The binder, an antibody Fv, covers a patch of the DNA polymerase III chi subunit from Aliidiomarina where a helix rich in basic residues runs beside hydrophobic strand residues and acidic loops.

Target sequence: MATATFYLLDDIGDAQLLPFICQQVSHFFRQGQRVLVMAEDQAQAEALDELLWQLPVDAFVPHHLSGEGGQGSPVEISWPQQANAAMRQVVINLATQAPSVAARAQRVVDVVPVETTQRAAARERFKQYRQFGLQPHTAHAELTRN

Starting design: VH: EVQLVQSGAEVKKPGASVKVSCKASGYTLTLPFSYWVRQAPGQGLEWIGEIYLPNMRINFNEKFKSRATLTVDTSTSTAYLELSSLRSEDTAVYYCARGNNMDYWGQGTLVTVSS VL: DIQMTQSPSSLSASVGDRVTITCKASQNVLGVLAWFQQKPGKAPKGLIRSASVRFSGVPSRFSGSGSGTDFTLTISSLQPEDFATYYCQQSSSVPFTFGQGTKVEIK

Binder residues are marked heavy or light and numbered sequentially along each chain; unmarked residues are the target's. At the start, the heavy chain meets V114 through T117, while the light chain spans D10, D11 and the helix around R119 and R123. Every structure and change in binding here is computed, and none has been measured.

## Candidate 1

How does light V29E + light V94P affect affinity for the target?

Result: Predicted affinity increases, and this becomes the current lead. In CDR-L1, light V29 has no stable contact, whereas glutamate forms a salt bridge with R123 and lies against K127, suiting the basic helix. In CDR-L3, proline rests on T116, which valine only grazes. Either edit could supply the gain.

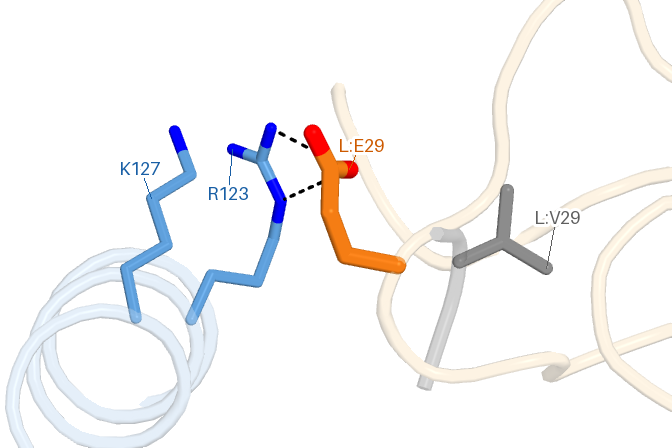
Light V29E beside R123 and K127, with the old side chain gray, the new one orange and target residues blue. Dashes in these pictures mark polar contacts in a single prediction; the text counts only contacts that most of the models share.

## Candidate 2

Does light V32L + light S92E damage the interface?

Result: No, it is predicted to benefit binding, and both edits join the current lead. Leucine at light 32 keeps valine's contact with R119 and extends to hydrophobic L8. Glutamate at light 92 turns a marginal contact into a salt bridge with R123. Both plausibly help, and heavy Y52 also gains a hydrogen bond to D14.

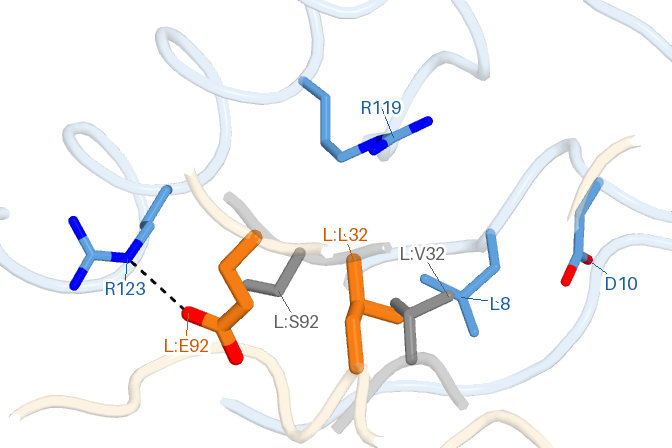
Light V32L + light S92E with L8, D10, R119 and R123.

## Candidate 3

Is the binder improved by heavy P32E + heavy Y52N?

Result: It appears not; modelled binding worsens. In CDR-H2, heavy Y52 bonds to D14 and leans on E115, while the shorter asparagine scarcely reaches E115. In CDR-H1, glutamate gives up proline's faint touch on V114 and finds no lasting partner. Losing the tyrosine is the likelier cost.

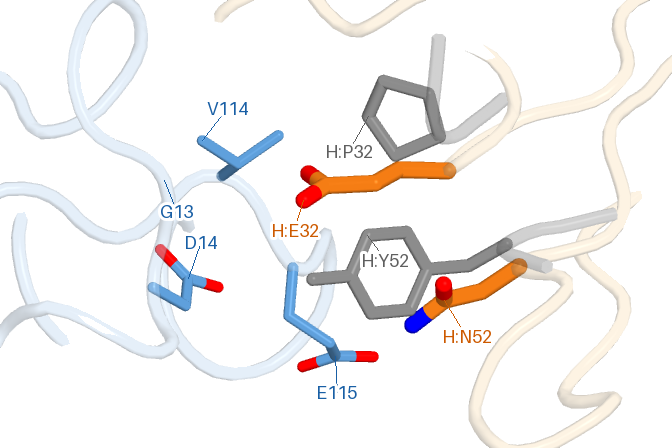
Heavy P32E + heavy Y52N with G13, D14, V114 and E115.

## Candidate 4

What does light L32D + light S50E do to binding?

Result: It greatly weakens predicted binding, and no reliable pose emerges. Light L32 lies against L8 and R119, and light S50, in CDR-L2, now only brushes L8, D10 and H140. Placing carboxylates beside hydrophobic L8 and acidic D10 probably brings desolvation costs and repulsion.

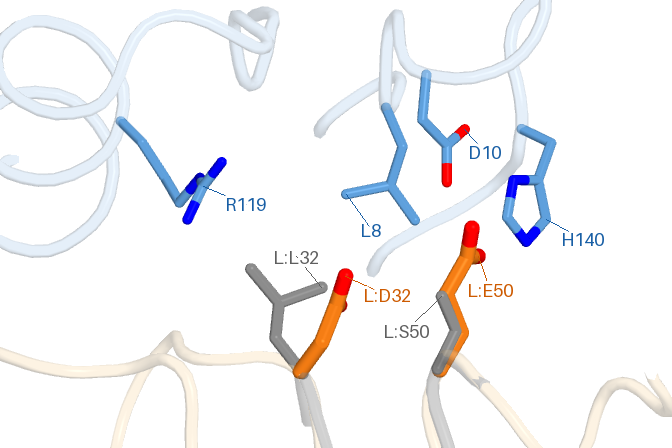
Light L32D + light S50E overlaid on the current lead's pose, with L8, D10, R119 and H140.

## Candidate 5

Does the light L30R + light E92S variant show enhanced affinity over the current lead?

Result: No, computed affinity is sharply diminished, and the binder cannot be placed with confidence. Light L30 nestles among V112, R123 and F126, a largely nonpolar site with a positive neighbor that should suit arginine poorly. Serine at light 92 also gives up the salt bridge to R123.

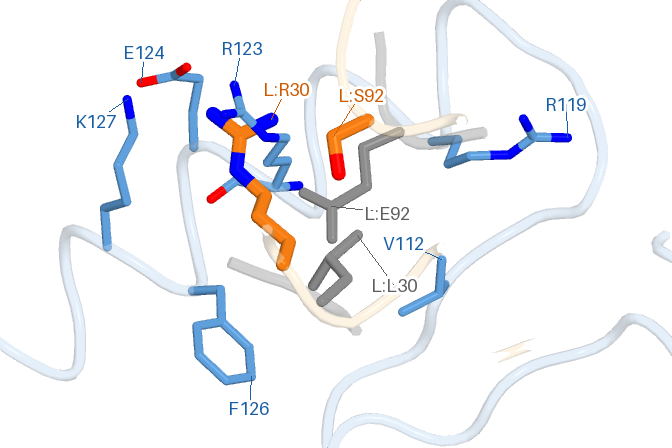
Light L30R + light E92S overlaid on the current lead's pose, with V112, R119, R123 and F126.

## Candidate 6

What is the effect of heavy F33Y + light L32P on affinity?

Result: Predicted affinity falls steeply, leaving no dependable pose. Heavy F33 rests on V114, and tyrosine adds just a hydroxyl to that ring. Proline removes the leucine touching L8 and R119 and may distort CDR-L1, though this pair cannot separate the two effects.

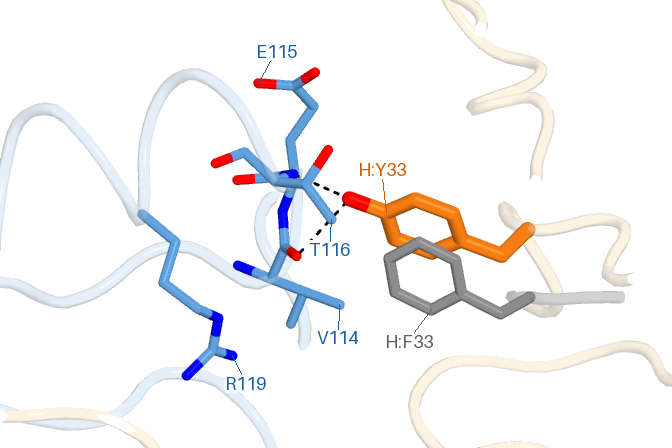
Heavy F33Y with V114, E115, T116 and R119.

## Candidate 7

Does heavy P32A + light S50R harm the interface?

Result: No, binding is expected to hold about level, and the current lead stays. Alanine loses proline's slight contact with V114. Unlike the peripheral serine, arginine at light 50 forms a salt bridge with D10, bonds to H140 and lies against L8. The contacts do not explain the lack of gain.

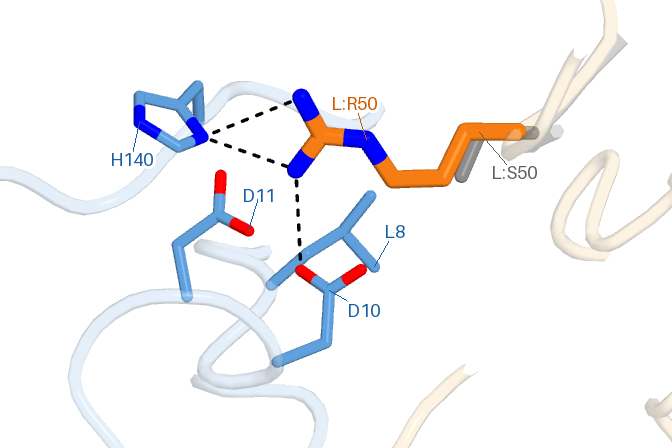
Light S50R with L8, D10, D11 and H140.

## Candidate 8

Do heavy Y52N + light S91G make a better binder?

Result: It appears not; modelled binding is far worse, with no trustworthy pose. The tyrosine that meets D14 and E115 is again removed. Light S91 bonds to R119 through backbone, which glycine could also do, but added flexibility may loosen CDR-L3.

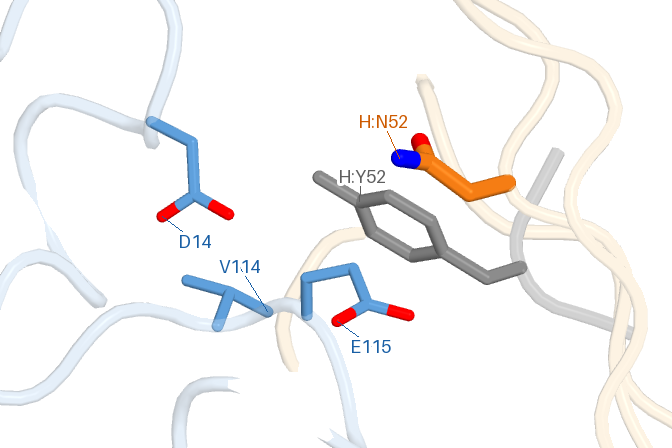
Heavy Y52N with D14, V114 and E115.

## Candidate 9

How does light E29Q + light S50G change binding?

Result: It weakens predicted binding severely, and the pose becomes uncertain. In the current lead, light E29 lies along R123 and K127, and its salt bridge is with R130. Glutamine keeps the shape but loses the charge, a plausible cost. Glycine replaces a serine with little contact, yet could unsettle CDR-L2.

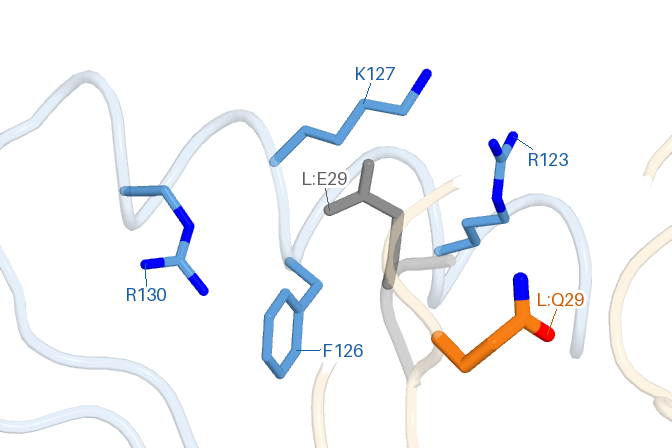
Light E29Q with R123, F126, K127 and R130.

## Candidate 10

Does heavy P32L + heavy N59Q raise affinity above the current lead's?

Result: No, computed affinity is diminished. Leucine, like proline, only skims V114. Heavy N59 hardly reaches T116, while the longer glutamine bonds to it and touches T117. Light P94 loses its hold on T116, perhaps through crowding, but contacts appear elsewhere too, so the cause is unclear.

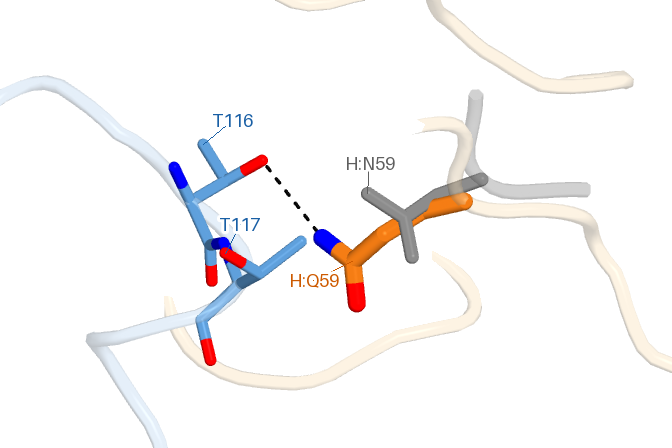
Heavy N59Q with T116 and T117.

## Candidate 11

How does affinity respond to heavy F33Y + light R49I?

Result: Predicted affinity decreases. Tyrosine keeps phenylalanine's contact with V114, adds E115, and hydrogen-bonds to T116 and the backbone of V114 and T116. However, framework residue light R49 forms salt bridges with D10 and D11, which isoleucine cannot replace. That loss probably outweighs the new bonds.

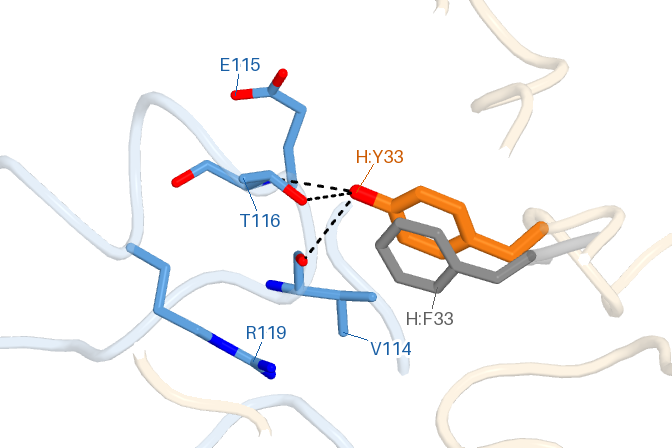
Heavy F33Y with V114, E115, T116 and R119.

## Candidate 12

Is the interface damaged by heavy F33Y + light E29V?

Result: Yes, binding is predicted to suffer badly, and no convincing pose is found. Tyrosine fits beside V114 in candidate 11, so suspicion falls on valine, which cannot pair with R130 as light E29 does. Both candidates that remove this charge fare poorly, although each carries a second edit.

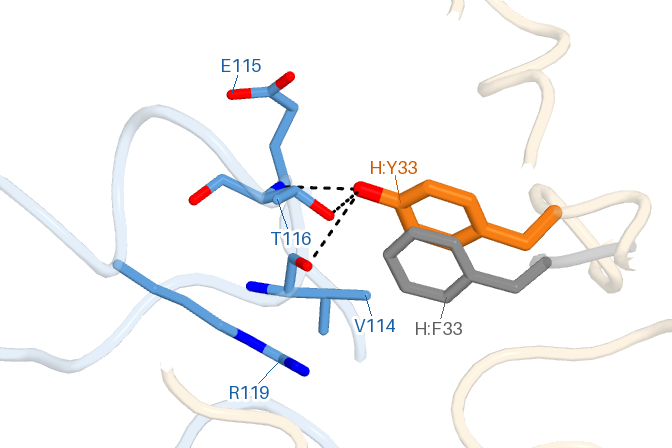
Heavy F33Y with V114, E115, T116 and R119.

## Candidate 13

Is the design improved by heavy E50N + light L30I?

Result: It appears not; modelled binding worsens. Heavy E50 hydrogen-bonds to T116, which the shorter asparagine barely reaches. Isoleucine at light 30 retains leucine's contacts with V112, R123 and F126. The lost bond is the visible cost, though isoleucine's branching might also fit less well.

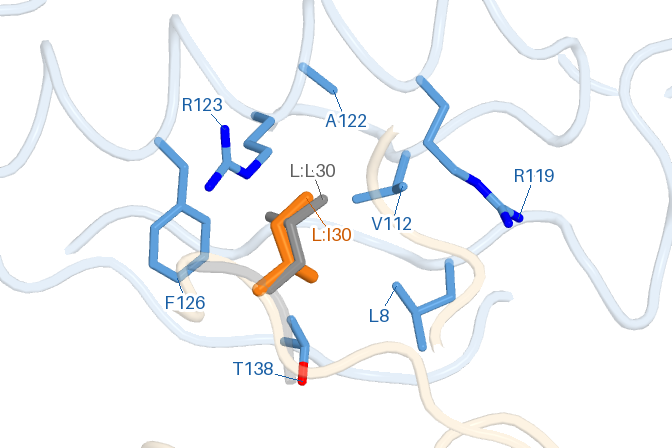
Light L30I with L8, V112, R123 and F126.

## Candidate 14

What does heavy P32E + heavy F33Y do to binding?

Result: It greatly strengthens predicted binding, giving a new current lead. Tyrosine repeats its bonds to T116 and the nearby backbone, this time with light R49 intact. Glutamate trades proline's faint contact with V114 for packing against G13 and a bond to the D14 backbone. In CDR-H3, heavy N101 also engages D10. Glutamate makes no such contacts in candidate 3, so it may need tyrosine at heavy 33, heavy 52 or both.

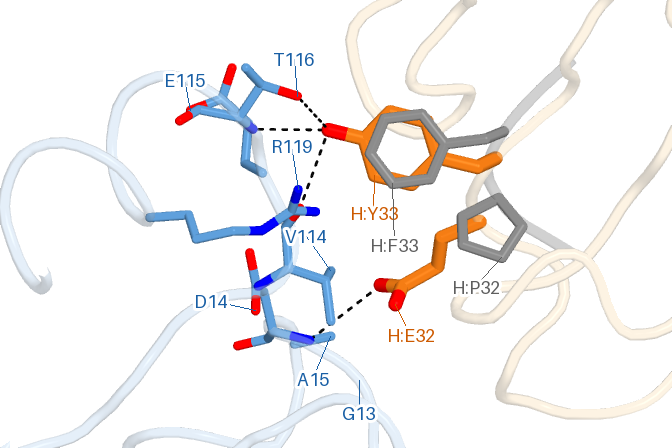
Heavy P32E + heavy F33Y with G13, D14, V114, E115 and T116.

## Candidate 15

Does the heavy E32P + light S91G variant bind more tightly than the current lead?

Result: No, expected affinity is much lower. Proline loses glutamate's grip on G13 and D14, while heavy N101 releases D10 and heavy Y33 releases E115. Glycine preserves the backbone bond to R119. The visible losses implicate proline, but light S91G also accompanies the large drop in candidate 8.

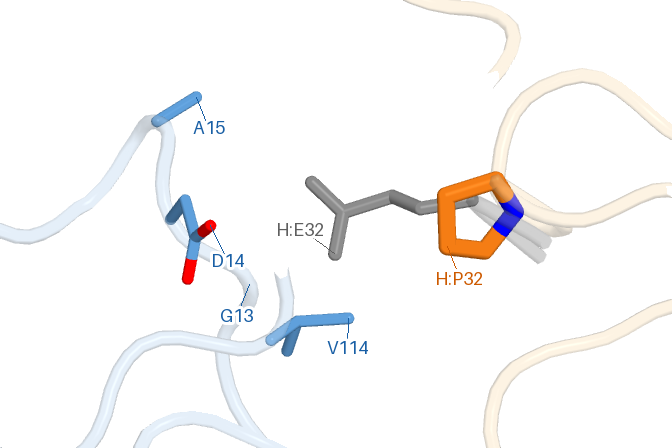
Heavy E32P with G13, D14, A15 and V114.

## Candidate 16

What effect does heavy E32Y + heavy E50H have on affinity?

Result: Predicted affinity decreases. Histidine keeps a hydrogen bond to T116, but tyrosine at heavy 32 finds no stable partner in place of G13 and D14. Heavy N100 and heavy N101 also stop packing against D10. This suggests that a compact acceptor group suits the loop's backbone better than a ring.

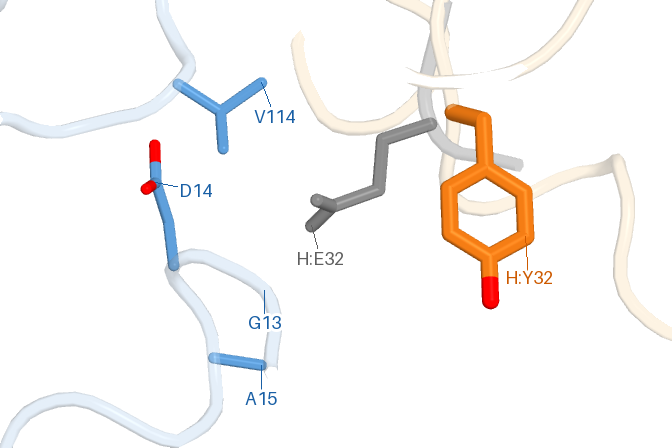
Heavy E32Y with G13, D14, A15 and V114.

## What the target asks of a binder

The best design is candidate 14, carrying heavy P32E + heavy F33Y + light V29E + light V32L + light S92E + light V94P. It is predicted to bind far better than the start, with a confidently modelled interface.

Final design: VH: EVQLVQSGAEVKKPGASVKVSCKASGYTLTLEYSYWVRQAPGQGLEWIGEIYLPNMRINFNEKFKSRATLTVDTSTSTAYLELSSLRSEDTAVYYCARGNNMDYWGQGTLVTVSS VL: DIQMTQSPSSLSASVGDRVTITCKASQNELGLLAWFQQKPGKAPKGLIRSASVRFSGVPSRFSGSGSGTDFTLTISSLQPEDFATYYCQQSESPPFTFGQGTKVEIK

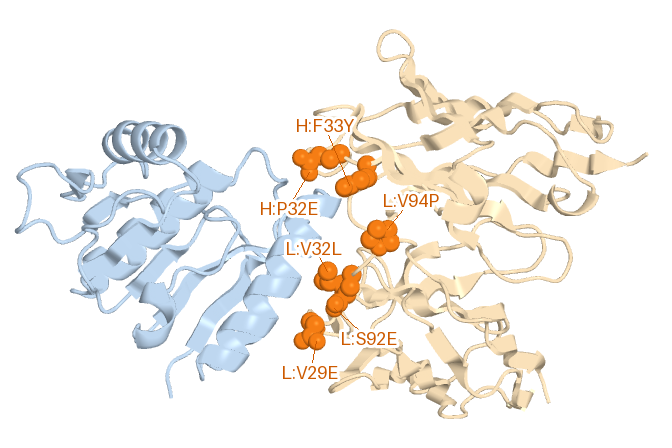
The final complex, with the target pale blue, the binder pale orange and side chains changed from the start as orange spheres.

The predictions favor matching each part of this surface, with the caution that every edit comes paired with another. The basic helix suits glutamates at light 29 and 92, facing R130 and R123. The nonpolar patch of L8, V112 and F126 suits leucines at light 30 and 32, and T116 offers a resting place for light P94. Acidic D10 and D11 suit arginine at light 49, though a second arginine at light 50 brings no evident gain.

On the heavy chain, the predictions favor side chains long enough to reach hydrogen-bond partners: glutamate at 32 for the D14 backbone, tyrosine at 33 for V114 through T116, glutamate at 50 for T116, and tyrosine at 52 for D14 and E115.

They disfavor removing the salt bridges, shortening heavy 50 or 52, putting charge at light 30 or 32, and introducing proline at light 32 or glycine at light 91. Extra contacts alone do not ensure better predicted binding.